# Substitutions in a minibinder against a DUF4142 protein

The target is a DUF4142 domain-containing protein from a Chloroflexota bacterium.

Target sequence: MRRWILLAGLALASCVADPAPLPQPAVPVVSPTPLPTLPYIVPTNPPLDCGPEAAIALAQTQSDLALAAAAEVDAIAQTTADSALIAQSGQKAFGLGLELMGYYDVPECLLQAKVFAVHFFEERIAAYDALAAGDDSAYDTHLNNAELARQNMVTVVNGVLGQ

Its site is mostly helical, with a hydrophobic patch (Leu65, Ala68, Leu96, Leu100), charged residues (Asp64, Glu72, Lys92, Glu99), Tyr103 and Tyr104, and a loop from Tyr40 to Leu48.

The 84-residue starting binder: SKKEEIEEIISKFIRFMISGASGSPISLDSDDVKISISLDENGKYNVKVIADLDEDSIKEVEEATKRFFAHINIPISLDISKEK

Modelled complex:
Amino acid sequence: MRRWILLAGLALASCVADPAPLPQPAVPVVSPTPLPTLPYIVPTNPPLDCGPEAAIALAQTQSDLALAAAAEVDAIAQTTADSALIAQSGQKAFGLGLELMGYYDVPECLLQAKVFAVHFFEERIAAYDALAAGDDSAYDTHLNNAELARQNMVTVVNGVLGQ
Amino acid sequence: SKKEEIEEIISKFIRFMISGASGSPISLDSDDVKISISLDENGKYNVKVIADLDEDSIKEVEEATKRFFAHINIPISLDISKEK
């Protein structure tokens, strides 16, 4: 049941409507932490064009980072049942995903999508903080919030693609 | 230094992508992945990676790396080869 519920949560985003108006999230995006500080030494390209290529690249990069973090945790979870080790792995892996997502530059039309992408990693870290504390209810809540953040990111991306 | 910080970001990202592609439980900290980075006179980072990855996984890591660093304007040349 729990494995299928996680898979079903992932699958819901594939049918996101492509309505004309920019999507409004069902849950307000209230990030409790600001976006990670971008590296001050990274040179910037000329202003990025707002368009399908930038939108796809953002969604794909978030997916690359999220899948890499999930694979690291899954690999540890296959070798141990120790919740402290699993939580530590998740904090480290999704923390790296958050740091790297913070470096990723996007045009203004995708800034809201990047806020949701960052919030996904923040909620996954909070889930593993809750797991480390033995708070299973907070763990499940933060996992659900992370999936909502990912869906909201996809909704903004699809809005750019449908325009 | 700025160079050292950029090289650390490159190494972290590539190890992270390799970990995701391989499914190994300790890939992030594994000595099985060898990365060497040099900065050339044109300001490009030449990255050579030795890792036990199949050709499809190499391609996926290359594509993800190219996508990521194009958006933070760090020019990279990437060569991933299997350990001999």

All structures and binding effects here come from computation, not measurement. Each step substitutes residues in the parent, the best binder so far.

## Step 1: F16L, D32E, F68Y

Binder Phe16, in helix 1, spreads across the target's hydrophobic patch. Phe68, in helix 2, touches target Thr61, Leu100 and Tyr104; loop residue Asp32 has no steady partner.

With these substitutions applied, binding is presumably enhanced, and the variant becomes the parent. Leu16 touches only target Ala68 and Leu96, and Glu32 stays free. Tyr68 keeps the ring's contacts and hydrogen-bonds to the target's Leu100 backbone, a plausible but unisolated source of the gain.

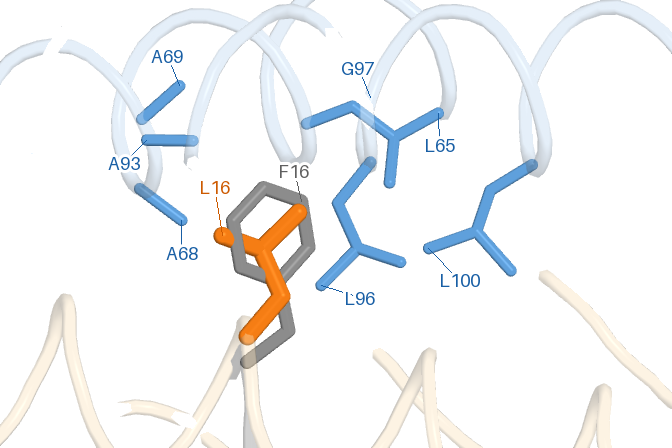
F16L against target Leu65, Ala68, Leu96, Leu100 and neighbours, with the old side chain gray, the new orange and target residues blue. In every panel, a dashed line is a polar contact in that particular model; the text goes by what most predictions agree on, which may be fewer bonds.

## Step 2: F13V, E60Q, R67M

Binder Phe13, in helix 1, rests on target Leu65 and Leu100. In helix 2, Glu60 grazes the target and Arg67 forms a salt bridge with target Asp64.

When these are applied, binding should weaken sharply. The binder shifts, Val13 loses Leu65, Gln60 is unengaged, and neutral Met67 cannot form the bridge. Lost packing and lost charge pairing may both matter.

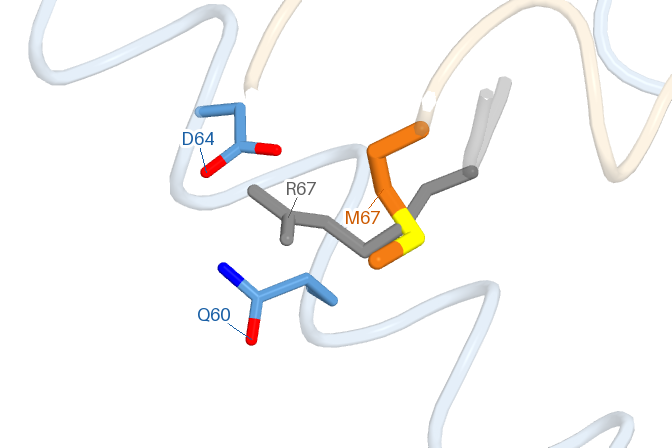
R67M beside target Gln60 and Asp64.

## Step 3: L28M, N73M

Both positions lie in binder loops: Leu28 touches target Lys92 and Leu96, and Asn73 touches target Asn45 and Pro46.

Introduce the methionines and predicted binding declines. Met28 trades Leu96 for Ala93, while Met73 trades Pro46 for Pro43. Losing the leucine-to-leucine contact may be the cost.

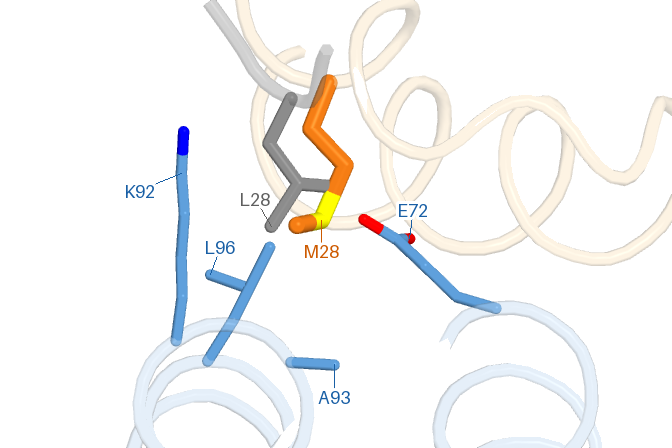
L28M among target Glu72, Lys92, Ala93 and Leu96.

## Step 4: S11E, S19A

In the binder's helix 1, Ser11 has no steady partner and Ser19 hydrogen-bonds to target Glu72.

With this pair applied, binding is presumably enhanced, and both substitutions enter the parent. Ala19 rests against Glu72 without the hydrogen bond, and Glu11 stays free. The contacts offer little explanation, though both new residues generally favor helices more than serine does.

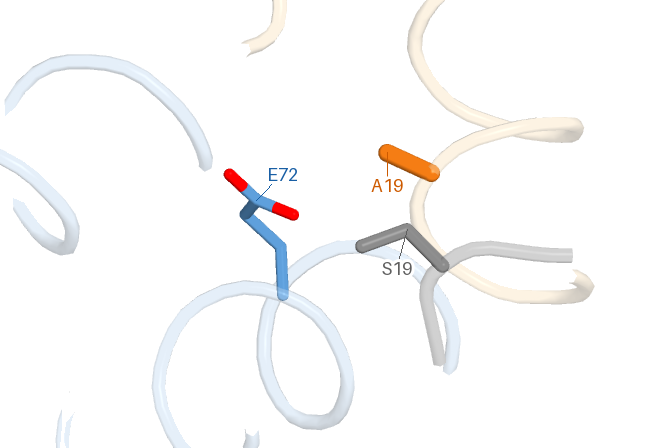
S19A beside target Glu72.

## Step 5: L28E, H71N

Binder Leu28 now sits among target Glu72, Lys92, Ala93 and Leu96. Loop residue His71 touches target Asn45 and Leu48 and hydrogen-bonds to the Pro46 backbone.

When both are replaced, binding should weaken. The binder moves, Glu28 only brushes Lys92, and Asn71 leaves the target loop to hydrogen-bond with target Tyr104. A carboxylate probably suits leucine's partly nonpolar niche poorly.

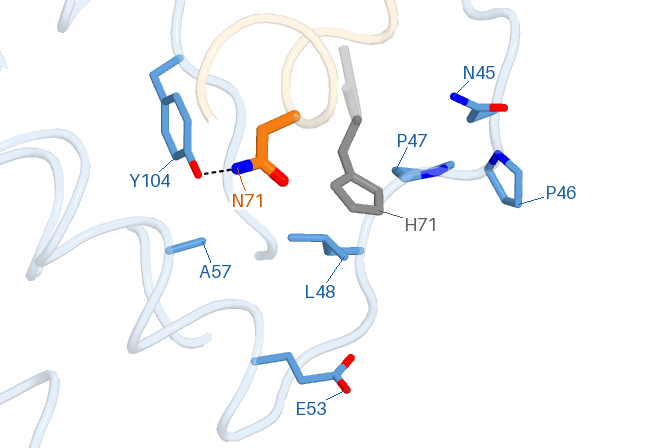
H71N near target Asn45, Pro46, Leu48 and Tyr104.

## Step 6: K12E, S77V

Binder Lys12, in helix 1, lies against target Leu96 and forms a salt bridge with Glu99. Ser77, in strand 3, skims target Tyr40.

Introduce these and the prediction is a decline in binding. Glu12 keeps Leu96 but brings a negative charge close to Glu99, so repulsion is the likely cause. Val77 finds no lasting contact.

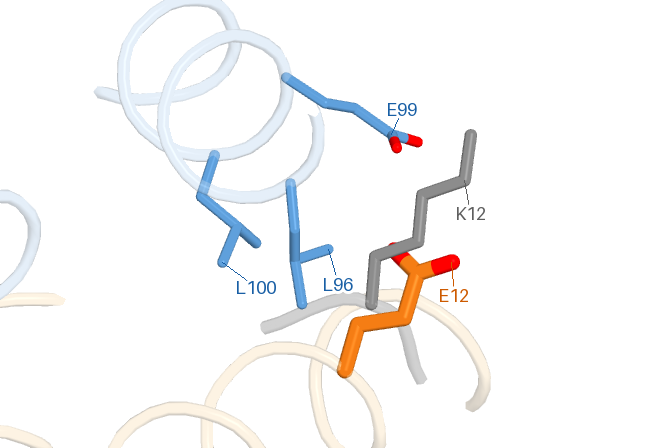
K12E near target Leu96, Glu99 and Leu100.

## Step 7: D29L, S77T

Binder Asp29, in a loop, forms a salt bridge with target Lys92, while Ser77 is peripheral.

With these applied, binding is presumably reduced. The binder shifts and neither new residue engages the target. Leucine cannot pair with lysine's charge, which probably removes an anchor for this loop.

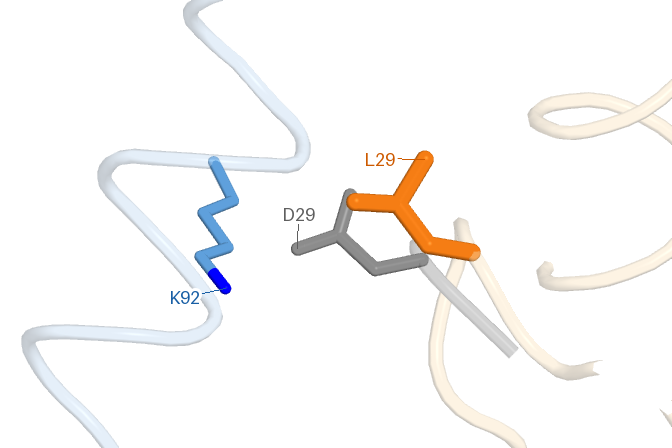
D29L near target Lys92.

## Step 8: K12R, L16F, T65S

Binder Lys12 pairs with target Glu99, Leu16 touches target Ala68 and Leu96, and Thr65, in helix 2, has no steady partner.

When these are applied, binding should weaken. Arg12 keeps the bridge, Ser65 stays free, and Phe16 covers more of the patch. However, the binder shifts, and its Ile9 loses target Leu100 while its Leu28 loses Lys92 and Ala93. Extra bulk may unseat neighbouring contacts.

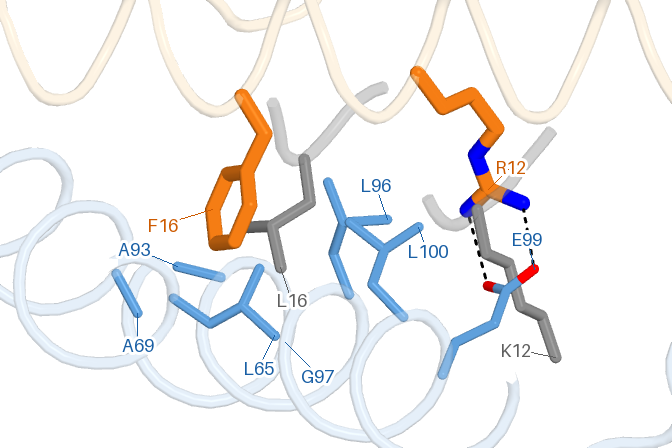
L16F and K12R against target Leu65, Leu96, Glu99, Leu100 and neighbours.

## Step 9: A19R, L28A

Binder Ala19 touches target Glu72, as does Leu28, which also reaches Lys92, Ala93 and Leu96.

Introduce this pair and predicted binding declines steeply. Arg19 gains a salt bridge with Glu72, but Ala28 loses contact, the binder moves, and its Asp29 parts from Lys92. Alanine seems too short to hold the loop down, although arginine may also disturb the fit.

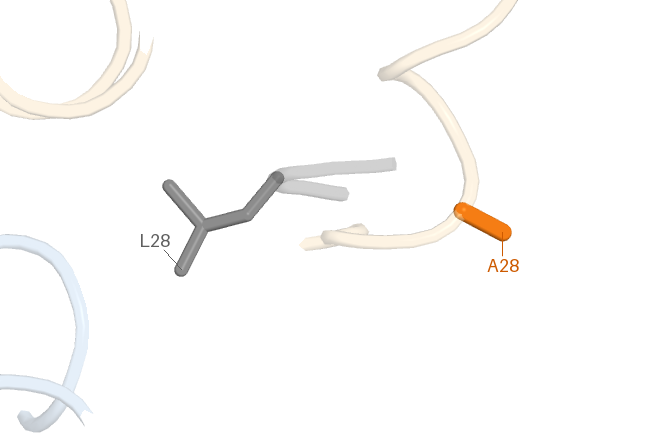
L28A, with the parent laid onto the new pose and no target residue close enough to draw.

## Step 10: K12E, D29N

Binder Lys12 and Asp29 form salt bridges with target Glu99 and Lys92, respectively.

With both replaced, binding is presumably reduced. The binder shifts, Glu12 again faces a like charge, and neutral Asn29 only grazes Lys92. Together with steps 6 and 7, this suggests that complementary charges matter here.

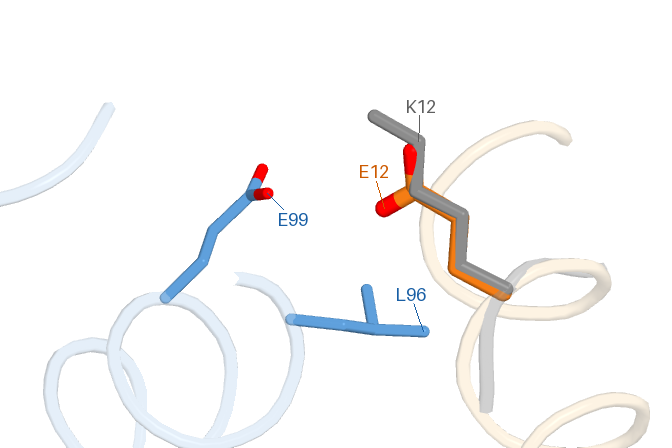
K12E near target Leu96 and Glu99, with the parent laid onto the new pose.

## Step 11: P25S, E62D

Neither binder Pro25, in a loop, nor Glu62, in helix 2, touches the target consistently.

When these are applied, binding should weaken greatly, and no reliable bound arrangement emerges. Contacts cannot explain this. Proline may stiffen its loop, and aspartate favors helices less than glutamate, so the binder's own shape could be at stake.

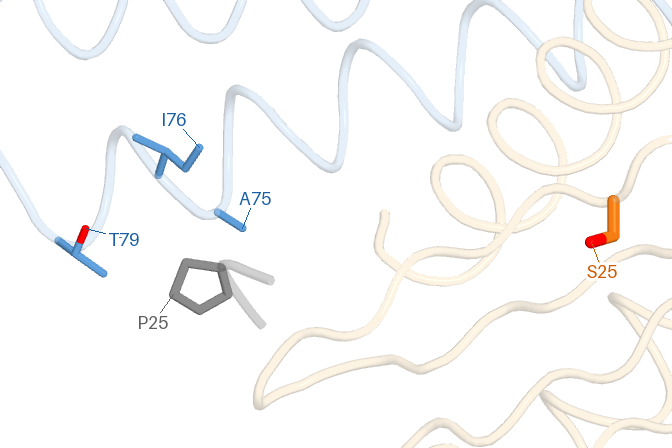
P25S near target Ala75, Ile76 and Thr79, with the variant laid onto the parent's pose.

## Step 12: L28F, A64V, Y68F

Binder Leu28 fills its niche beside target Leu96, and Ala64, in helix 2, skims target Asp64. Tyr68 hydrogen-bonds to the target's Leu100 backbone.

Introduce these and binding is expected to decline. Phe28 keeps leucine's partners and Val64 meets Asp64, but the binder shifts, and Phe68 loses the hydrogen bond and target Tyr104. The missing hydroxyl is one suspect, added bulk another.

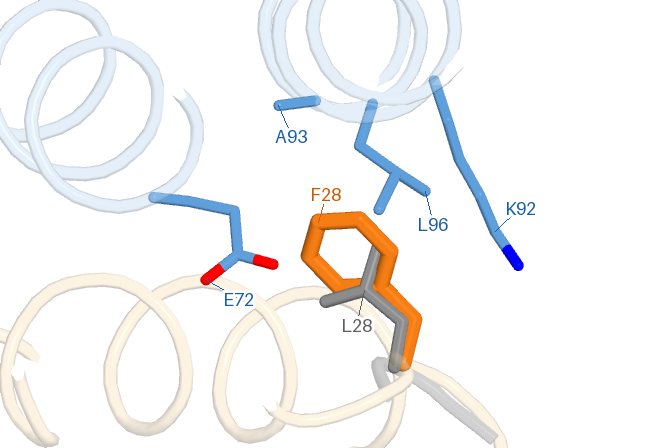
L28F among target Glu72, Lys92, Ala93 and Leu96, with the parent laid onto the new pose.

## Step 13: I26L, Y68H

Binder Ile26, in a loop, brushes target Glu72. Tyr68 touches target Thr61, Leu100 and Tyr104.

With these applied, binding is presumably reduced. Leu26 remains marginal, while His68 keeps only Tyr104 as the binder shifts. The smaller, more polar ring probably cannot match tyrosine's packing or reach the backbone.

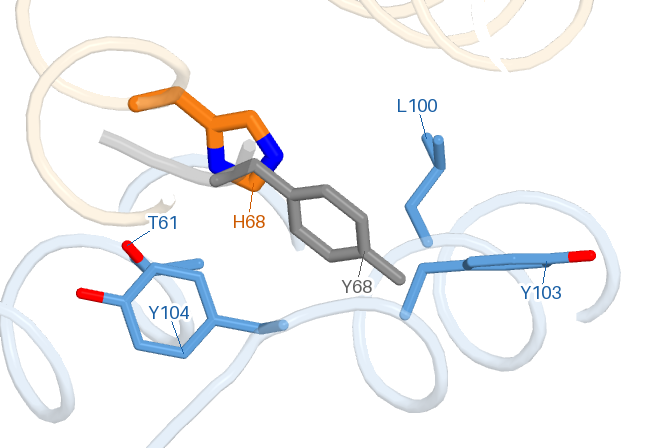
Y68H among target Thr61, Leu100, Tyr103 and Tyr104.

## Step 14: G20A, Y68F, I76F

Binder Gly20, in helix 1, skims target Ala68 and Ala71, and Ile76, in strand 3, skims target Val42. Tyr68 supplies its backbone hydrogen bond.

When these are applied, binding should weaken. Ala20 settles on Ala68 and Phe76 on Val42, though the binder shifts. Phe68 keeps the ring's partners but lacks the hydrogen bond, again hinting that the hydroxyl matters.

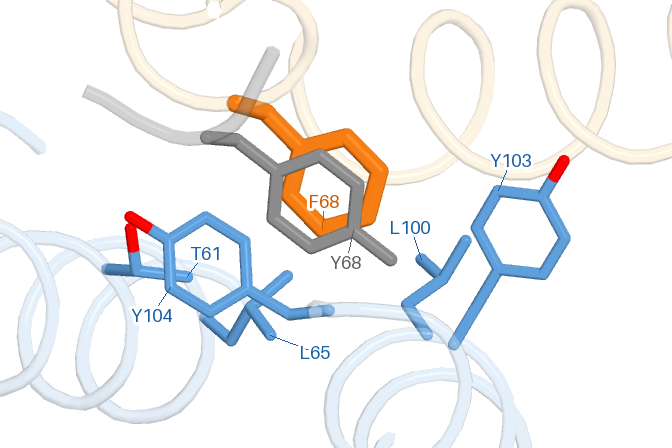
Y68F among target Thr61, Leu65, Leu100, Tyr103 and Tyr104.

## Step 15: I9L, K12R, A70R

Binder Ile9, in helix 1, touches target Leu100 and Tyr103, and Lys12 pairs with target Glu99. Ala70, in helix 2, shares a backbone hydrogen bond with target Asn45.

Introduce these and predicted binding declines. The binder moves, Leu9 loses Leu100, and Arg12 keeps its bridge. Arg70 exchanges the backbone bond for a salt bridge with target Glu53, which apparently does not repay the losses.

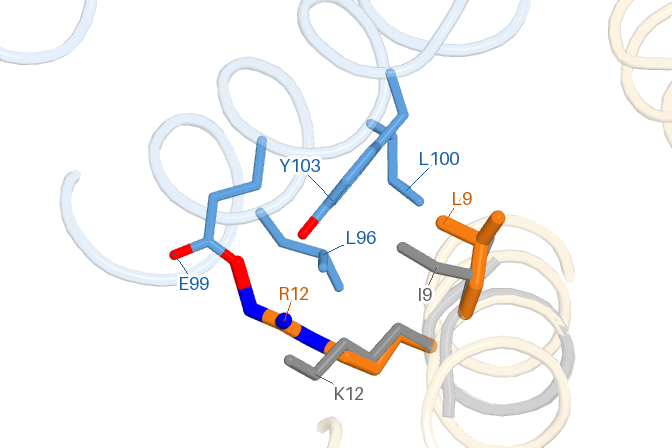
K12R and I9L near target Leu96, Glu99, Leu100 and Tyr103, with the parent laid onto the new pose.

## Step 16: F13A, Y68H, L78A

Binder Phe13 spans target Leu65 and Leu100, and Tyr68 spans target Thr61, Leu100 and Tyr104. Leu78, in strand 3, has no steady target partner.

With these applied, binding is presumably much reduced. The binder shifts, Ala13 and His68 each keep only Leu100, and Ala78 stays unengaged. As in step 2, shrinking position 13 accompanies a large drop and binder Met17 loses Leu65, suggesting that the ring supports the central packing.

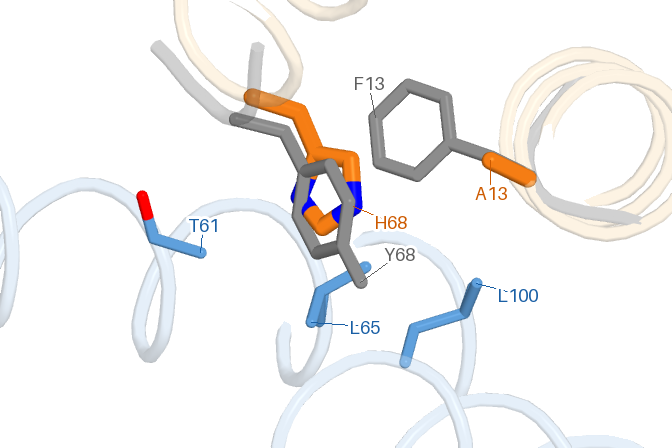
Y68H and F13A near target Thr61, Leu65 and Leu100, with the parent laid onto the new pose.

## What this target wants

The best design comes from step 4 and carries S11E, F16L, S19A, D32E and F68Y. It is predicted to bind far better than the start, through a confidently modelled interface.

Final sequence: SKKEEIEEIIEKFIRLMIAGASGSPISLDSDEVKISISLDENGKYNVKVIADLDEDSIKEVEEATKRYFAHINIPISLDISKEK

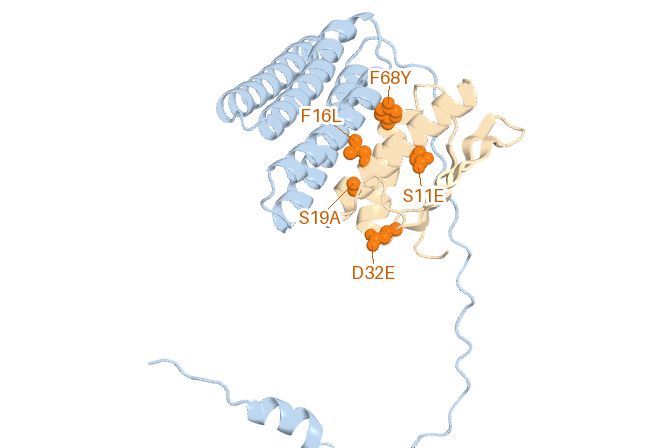
The final complex, with the target pale blue, the binder pale orange and side chains that differ from the start as orange spheres.

Every step combines substitutions, so individual preferences remain inferences. The predictions favor a hydrophobic centre of binder Ile9, Phe13, Leu16 and Met17 over target Leu65, Ala68, Leu96 and Leu100, with a large ring at 13 and moderate bulk at 16. They favor leucine at binder position 28, alanine at 19, and tyrosine at 68, whose hydroxyl reaches the target's backbone.

Around that centre, they favor salt bridges from binder Lys12, Asp29 and Arg67 to target Glu99, Lys92 and Asp64, with binder Ala70 and His71 hydrogen-bonding to the target loop's backbone.

The predictions argue against shrinking binder positions 13, 28 or 68, placing an acid at 12, neutralizing 29 or 67, or replacing Pro25 and Glu62 together. They also discourage trading established packing for extra bulk or a new salt bridge.